Scientist: The target is a thioredoxin family protein from Archaea, and the binder is a 63-residue minibinder.
Target sequence: MKNIVDIQAEDFDDEIKSNNPVVVEFWIKSCGNCKKFKPIYETLSEIFGGRLKFTRINMFESVKNLRLAEGLGVEETPTVKLFQKSKEIGEIVGFKRLEAATEEIKKIVKKSN
Starting binder sequence: MSDERDRIVEEAMEEINELLERMDSESKEEFLRNLEKILEKYGEYPEVRIAFRFVLRSFRDRQ

The predicted pose of the binder on its target:
């Protein structure tokens, strides 16, 4: 996960303040779709890594991580949420193939400008 | 984090995570029985019930 930073709930508020969009994957180690999505998320981080910061939060790593995900309305894993200037600007829910996920991110970033 | 409630919920999450590590090596019946024991012990905590929802989805997706 070269360009992807594992973060915790305690880091979240500071991370999402960024003027550049921050991408946050909510995931669980046992999740089959998360396992399939991992190489796709890595490739996305390479495609967009100069413009967007890629992070992920393991929902089951701490109670605070779980509470954060619940408070943000995460109901499925993987869920990718994009934030900019402390606002959620979009999301991708569930497994998506690389091409679809790429187009979704481009759309989200374009709309938030 | 000195909140005793948080410590109890963290303990529950540890048990859930350990059970999930064994998901592929246990029978369906053993996995569900062990999951039920965790709920019996910790099910009064909303965080545990939320985690349980994700666990059941992960289990079904692998079947």
């Amino acid at each position: 996960m070269k360009n992807i930073v594992d973060i915790q709930a305690e880091d979240f508020d500071d991370e999402i303040k960024s003027n550049n969009p921050v991408v946050v994957e909510f995931w669980i180690k046992s999740c089959g779709n998360c396992k399939k999505f991992k190489p796709i998320y890595e490739t996305l981080s390479e495609i967009f890594g100069g413009r967007l910061k890629f992070t992920r939060i393991n929902m089951f790593e701490s109670v605070k991580n779980l509470r954060l995900a619940e408070g943000l309305g995460v109901e499925e894993t993987p869920t990718v949420k994009l934030f900019q200037k402390s606002k959620e600007i979009g999301e991708i829910v569930g497994f998506k193939r690389l091409e679809a996920a790429t187009e979704e991110i481009k759309k989200i970033v374009k709309k938030s400008n | 984090m000195s909140d005793e409630r948080d410590r109890i919920v963290e303990e529950a999450m540890e048990e859930i995570n350990e059970l999930l590590e064994r998901m592929d090596s246990e029978s369906k019946e053993e996995f569900l029985r062990n999951l039920e024991k965790i709920l019996e012990k910790y099910g009064e905590y909303p965080e545990v019930r939320i985690a349980f929802r994700f666990v059941l989805r992960s289990f079904r997706d692998r079947q």
Structures and effects alike are computed: each change is judged by a structure prediction model's score for the interface, with no lab measurement behind it. The first step makes two changes in the binder's first helix, D6S and E10D. Asp6 forms a salt bridge with the target's Arg67, while the Glu10 side chain hydrogen-bonds to the backbone of the target's Val63 and rests against that residue. What happens?

Colleague: The pair is disfavored by the calculation, so the starting design remains the incumbent. Ser6 has no lasting contact with the target, and Asp10 only grazes Val63. Binder residues Glu47, Ile50 and Phe54 pick up some extra packing, but it doesn't make up the difference. A likely reason is the lost charge pairing with Arg67 together with the shorter reach of Asp10, though the two changes can't be separated here.

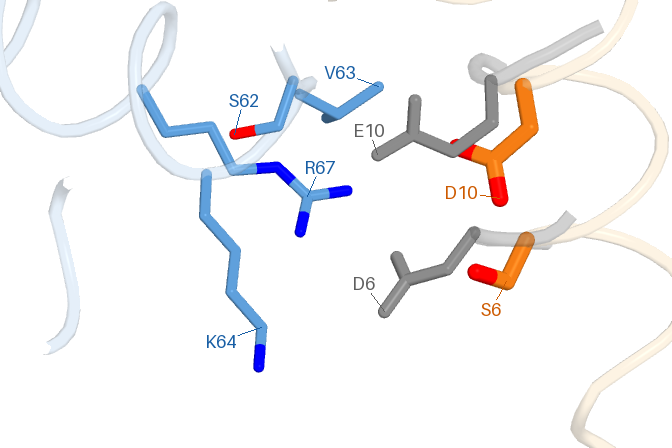
Close-up of D6S and E10D, with the old side chains in gray, the new ones in orange and the target's Ser62, Val63, Lys64 and Arg67 in blue. Dashes in these pictures mark polar contacts in a single prediction; the text goes by what most predictions agree on, which may be fewer bonds.

Scientist: Next is M13R, alone, in the middle of the same helix. Met13 packs against the target's Phe60 and Leu66. How does arginine do there?

Colleague: It is inferior by the score, and by a wide margin. The model no longer places Arg13 against the target with any confidence, so there are no new contacts to read. The probable problem is a charged side chain where the target offers nonpolar ones. Met13 stays.

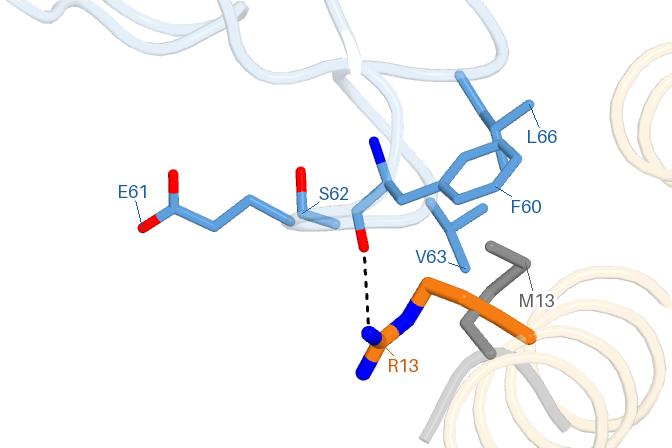
Close-up of M13R with the target's Phe60, Glu61, Ser62, Val63 and Leu66.

Scientist: One helical turn further on, the change is N17L. The Asn17 side chain hydrogen-bonds to the backbone of the target's Phe60. Does leucine serve as well?

Colleague: The calculation disfavors it, and the incumbent keeps Asn17. Leu17 does pack on Phe60, but it has no polar group to replace the hydrogen bond, and the neighboring Ile16 loses its own packing on Phe60. Trading a hydrogen bond for nonpolar contact seems to be a poor exchange at this spot.

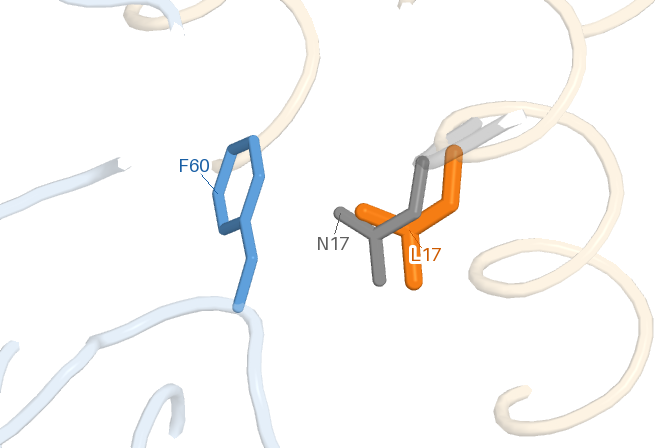
Close-up of N17L with the target's Phe60.

Scientist: Now the third helix, with S58D. Ser58 sits near the target's Ser30 and Cys31 but makes only marginal contact with them. What does aspartate do?

Colleague: It is superior by the score. Asp58 packs on Cys31, and its side chain hydrogen-bonds to the backbone of the target's Gly32. The longer, charged side chain probably helps by reaching a polar partner that serine misses. Since this is a single change, the gain belongs to it, and the incumbent now carries Asp58.

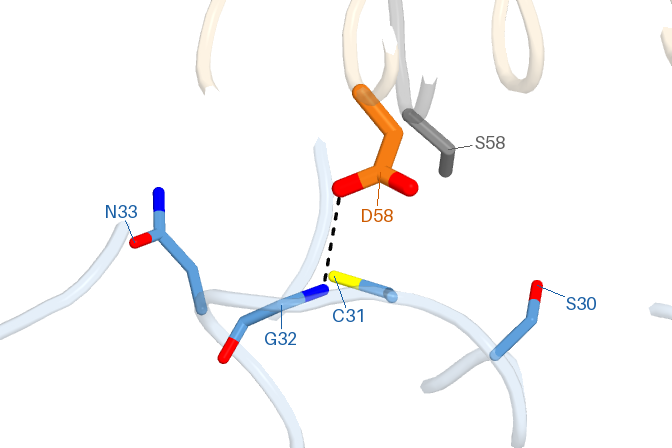
Close-up of S58D with the target's Ser30, Cys31, Gly32 and Asn33.

Scientist: With Asp58 in place, step five returns to position 10 with E10N. Glu10 still hydrogen-bonds to the backbone of Val63 and packs on it. Does removing the charge matter?

Colleague: Hardly at all; the score is level with the incumbent's, which is retained. Asn10 keeps both the hydrogen bond and the packing, and Asp6 and Glu47 also come to rest on Val63. It appears that the polar contact matters here more than the negative charge.

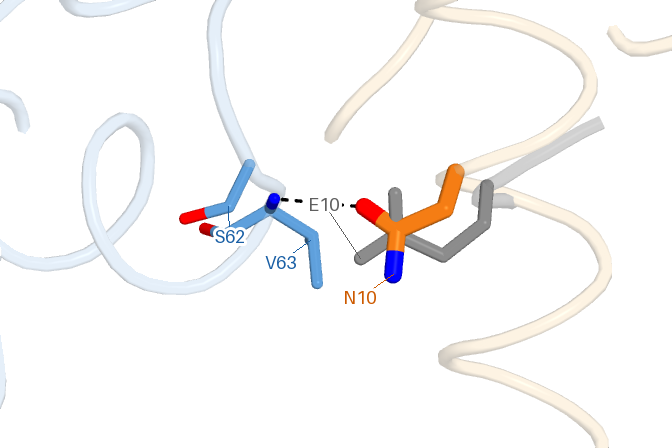
Close-up of E10N with the target's Ser62 and Val63.

Scientist: Then M13D, back at the methionine that packs on the target's Phe60 and Leu66. This time the charge is negative and the side chain shorter.

Colleague: It is strongly disfavored by the calculation, and Met13 is kept. Again the model gives no dependable placement for the new residue. Since arginine fares just as badly here, charge of either sign looks unsuited to this nonpolar contact.

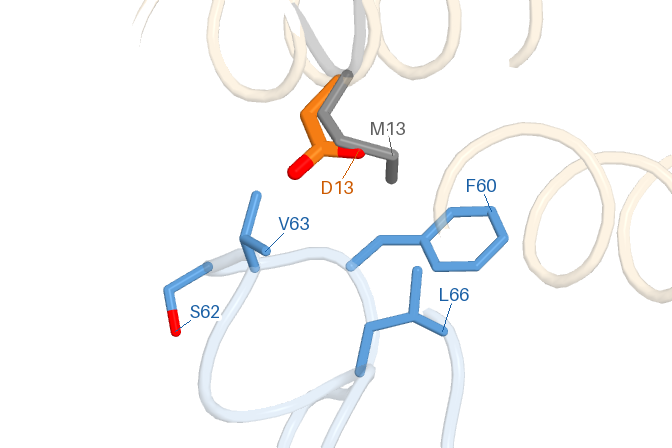
Close-up of M13D, laid onto the earlier design's pose, with the target's Phe60, Ser62, Val63 and Leu66.

Scientist: The following step pairs E10D with R57P. Glu10 has its usual hydrogen bond and packing at Val63. Arg57, on the third helix, packs on the target's Glu76 and forms a salt bridge with it.

Colleague: The pair is inferior by the score, so neither change is adopted. Asp10 keeps the hydrogen bond to the backbone of Val63 but not the packing, and Pro57 has no lasting contact with the target. Asp6 and Glu47 gain packing on Val63. The lost charge pairing with Glu76 may contribute, but the result can't be assigned to either change.

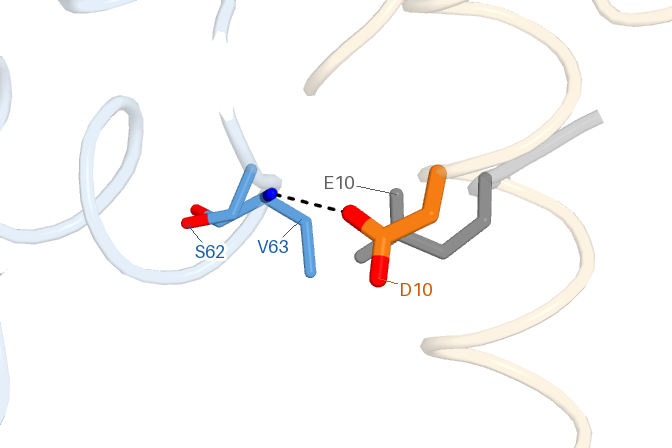
Close-up of E10D with the target's Ser62 and Val63.

Scientist: E10D appears again, now alongside L20E. Glu10 is as before, and Leu20 packs on the target's Ser30 and Phe60. Can a glutamate take that place?

Colleague: This combination is disfavored by a large margin, and the incumbent stands. The contacts alone don't explain it: Asp10 keeps its hydrogen bond and packing at Val63, while Glu20 touches Lys29, Ser30 and Phe60 and hydrogen-bonds with Ser30. Elsewhere, Phe54 loses its packing on Ile28. One plausible cost is putting a charge where leucine had nonpolar contact with Phe60, but two changes are in play.

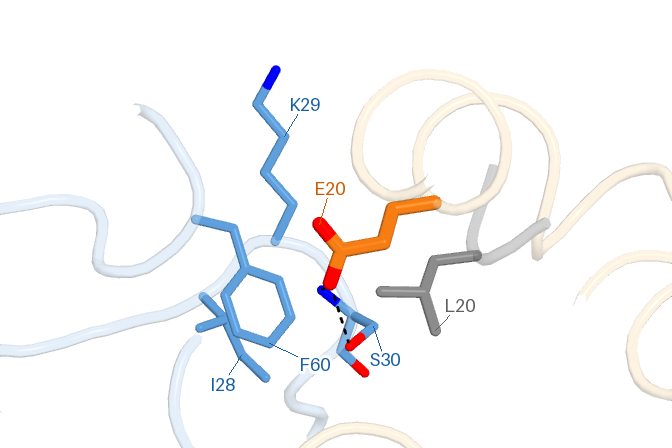
Close-up of L20E with the target's Ile28, Lys29, Ser30 and Phe60.

Scientist: Step nine changes two neighbors on the third helix, F54Y and V55Q. Phe54 packs on a broad set of target residues: Ile28, Met59, Val74, Glu75, Glu76 and Thr77. Val55 packs on Phe60.

Colleague: By the score the double change is far inferior, and both original residues remain. The model can't settle either new side chain against the target. Both changes add polarity to largely nonpolar contacts, which is a reasonable suspect, but nothing here shows which one does the damage.

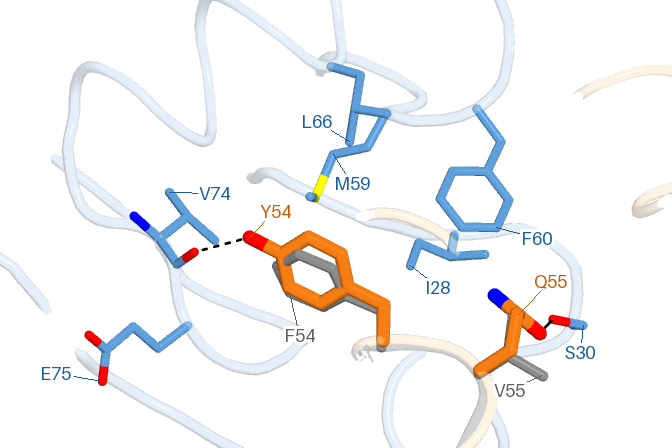
Close-up of F54Y and V55Q with the target's Ile28, Ser30, Met59, Phe60, Leu66, Val74 and Glu75.

Scientist: I50E and D58T come together next. Ile50 packs on the target's Leu66 and Glu70. Asp58 packs on Cys31 and hydrogen-bonds to the backbone of Gly32.

Colleague: The calculation disfavors them heavily, leaving the incumbent unchanged. Neither Glu50 nor Thr58 has a reliable placement at the interface. Glu50 would bring a negative charge toward the target's own Glu70, so repulsion is a fair guess, though the loss of Asp58 could matter too.

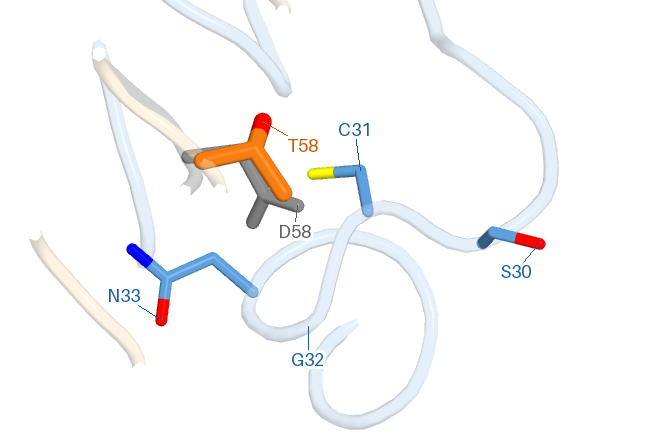
Close-up of D58T with the target's Ser30, Cys31, Gly32 and Asn33.

Scientist: Another pair, R5L and R57K. Arg5 lies near the target's Arg67, a like charge, and Arg57 packs on Glu76 and forms a salt bridge with it.

Colleague: There is no real difference by the score, so the incumbent holds its place. Leu5 makes no steady contact. Lys57 still packs on Glu76, without a modelled salt bridge. Asp6 and Met13 gain packing on Val63, and Met13 also reaches Ser62. Losing the like charge near Arg67 might offset the weaker pairing at Glu76, but a combined result can't show that.

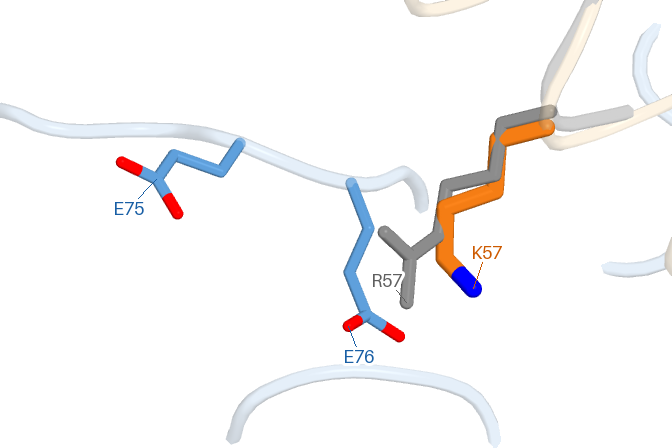
Close-up of R57K with the target's Glu75 and Glu76.

Scientist: Position 50 comes up once more, with I50H and R62S. Ile50 packs on Leu66 and Glu70. The Arg62 side chain hydrogen-bonds to the backbone of the target's Ser30, although it also lies near Lys35, another positive charge.

Colleague: The pair is much inferior by the score, and it is dropped. His50 touches Glu70 but no longer Leu66, and Ser62 has no lasting contact. Asp58 shifts its hydrogen bond from Gly32 to Ser30, and Arg57 comes away from Glu76. Lost nonpolar contact at Leu66 and the lost hydrogen bond from Arg62 are both candidates.

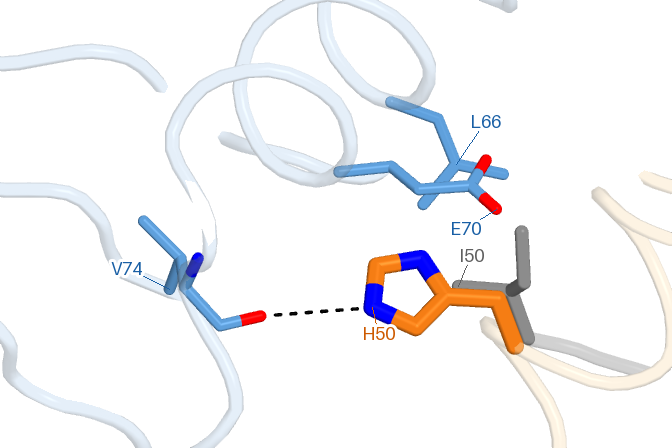
Close-up of I50H with the target's Leu66, Glu70 and Val74.

Scientist: Now D6N with L20M, both on the first helix. Asp6 has its salt bridge with Arg67, and Leu20 packs on Ser30 and Phe60.

Colleague: This pair is favored by the calculation, and the incumbent now carries Asn6 and Met20 as well as Asp58. Asn6 packs on Val63 in place of the salt bridge, while Met20 touches Ile28, Ser30 and Cys31. Met13 extends to Ser62 and Val63. Asn17 gives up its hydrogen bond to the backbone of Phe60, but its own backbone forms one with Ser30. Methionine keeps position 20 nonpolar, which may be what suits it, but the gain belongs to the pair.

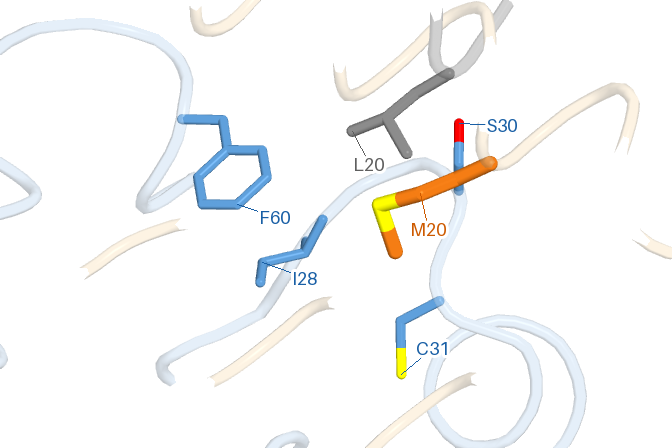
Close-up of L20M with the target's Ile28, Ser30, Cys31 and Phe60.

Scientist: On that new background, M13T and D58I. Met13 now packs on Phe60, Ser62, Val63 and Leu66, and Asp58 holds its contacts with Cys31 and the backbone of Gly32.

Colleague: They are far inferior by the score, and neither is carried forward. The model has no firm position for Thr13 or Ile58. Threonine is smaller and more polar than methionine, and isoleucine can't make the side-chain hydrogen bond that aspartate does. Either loss could be responsible.

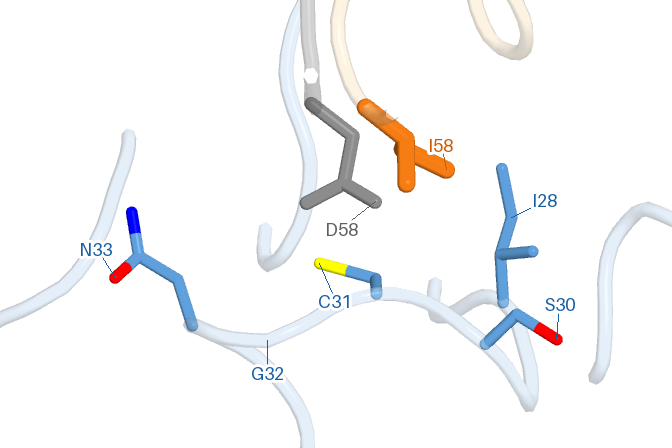
Close-up of D58I with the target's Ile28, Ser30, Cys31, Gly32 and Asn33.

Scientist: Next, E47Y and R53G on the third helix. Glu47 packs on Val63 and Arg67 and forms a salt bridge with Arg67. Arg53 has no steady contact with the target.

Colleague: The verdict is strongly unfavorable, and Glu47 and Arg53 stay. Neither replacement is placed with confidence. Tyrosine carries no negative charge to pair with Arg67, which is the simplest suspicion, but the R53G change leaves it unproven.

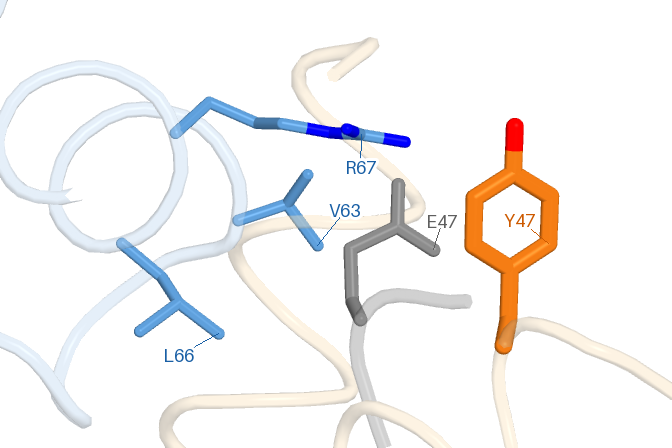
Close-up of E47Y, laid onto the earlier design's pose, with the target's Val63, Leu66 and Arg67.

Scientist: E10N returns, this time with M13L. Glu10 packs on Ser62 and Val63 and hydrogen-bonds to the backbone of Val63. Met13 has its contacts with Phe60, Ser62, Val63 and Leu66.

Colleague: Together they are superior by the score, so Asn10 and Leu13 join the incumbent. Asn10 keeps the hydrogen bond, and Leu13 packs on Phe60 and Ser62. That is less direct contact than before, so the changed positions alone don't explain the gain. Nearby, Asn6 hydrogen-bonds with Arg67, Asn17 regains its bond to the backbone of Phe60 while losing those to Ser30, and Met20 exchanges Cys31 for Phe60. Leucine at least keeps position 13 nonpolar.

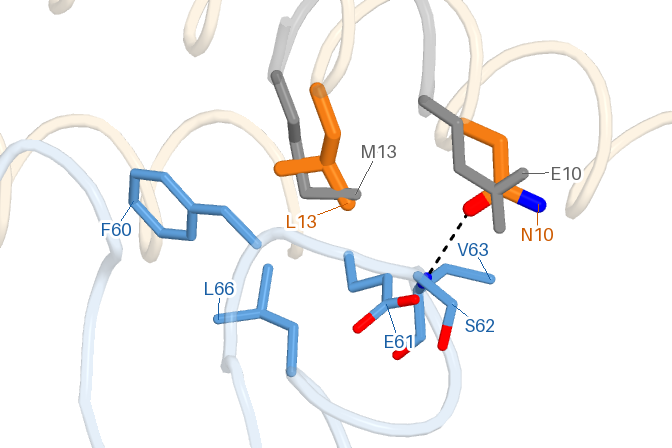
Close-up of E10N and M13L with the target's Phe60, Glu61, Ser62, Val63 and Leu66.

Scientist: And E15D, alone? Glu15 is on the first helix but has no steady contact with the target.

Colleague: The score barely moves, and the incumbent keeps Glu15. Asp15 doesn't touch the target either. With the charge preserved and no contact at stake, a neutral result is unsurprising.

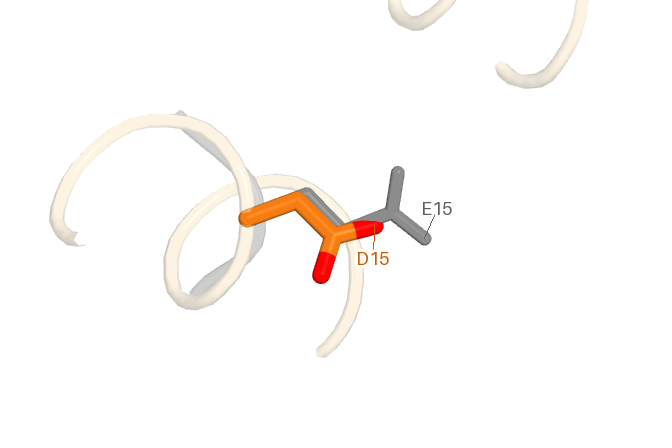
Close-up of E15D, with no target residue close enough to be drawn.

Scientist: Then R57L with D61R. Arg57 packs on Glu76 and pairs with its charge, while Asp61 only just reaches the target's Asn33.

Colleague: The calculation rates the pair as equivalent to the incumbent, which is not replaced. Leu57 still packs on Glu76, and Arg61 takes over the salt bridge with it, adding a side-chain hydrogen bond to the backbone of Thr77. Moving the positive charge from one position to the other may be why little changes.

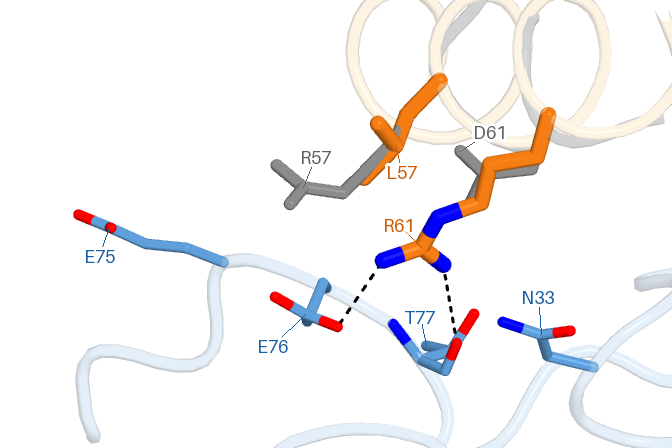
Close-up of R57L and D61R with the target's Asn33, Glu75, Glu76 and Thr77.

Scientist: So which design is the overall best?

Colleague: The one carrying S58D, D6N, L20M, E10N and M13L, which is far superior to the starting design by the score. Its interface is predicted with confidence, though whether it binds is unknown.
Final binder sequence: MSDERNRIVNEALEEINELMERMDSESKEEFLRNLEKILEKYGEYPEVRIAFRFVLRDFRDRQ

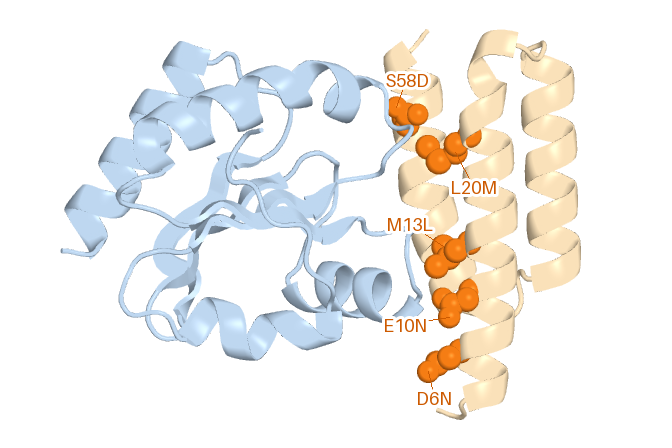
The whole final complex, with the target in pale blue, the binder in pale orange and the side chains that differ from the start as orange spheres.

Scientist: What do the predictions say this target wants from a binder?

Colleague: They favor a nonpolar stripe on the first helix, facing the target's Phe60 and its surroundings. Position 13 is the clearest case: arginine and aspartate each fail badly alone, threonine fails in a pair, and methionine and leucine are the residues that work. Position 20 seems similar, with leucine or methionine preferred to glutamate, although its changes always came with another.

Scientist: And the polar positions on that helix?

Colleague: Position 17 favors asparagine over leucine, consistent with a side chain that can hydrogen-bond to the backbone of Phe60. Position 10 accepts glutamate or asparagine, both of which reach the backbone of Val63. Aspartate there appears only in losing combinations, so it is doubtful rather than excluded. At position 6, asparagine belongs to a favored pair and serine to a disfavored one, so a salt bridge with Arg67 isn't strictly required there.

Scientist: What about the third helix?

Colleague: Aspartate at 58 is a clear gain over serine, with its hydrogen bond to the backbone of Gly32; threonine and isoleucine fare badly, but only in pairs. Keeping Ile50, Phe54 and Val55 nonpolar, and Glu47 negative opposite Arg67, is the cautious choice, because every pair that alters them loses heavily. Arg62 also deserves caution, having been changed only in a losing pair. Position 57 is more forgiving: lysine or leucine can be neutral in combination, while proline appears only in a losing pair. Above all, avoid putting charge into the nonpolar contact around Phe60 and Leu66, and avoid giving up side chains that hydrogen-bond to the target's backbone.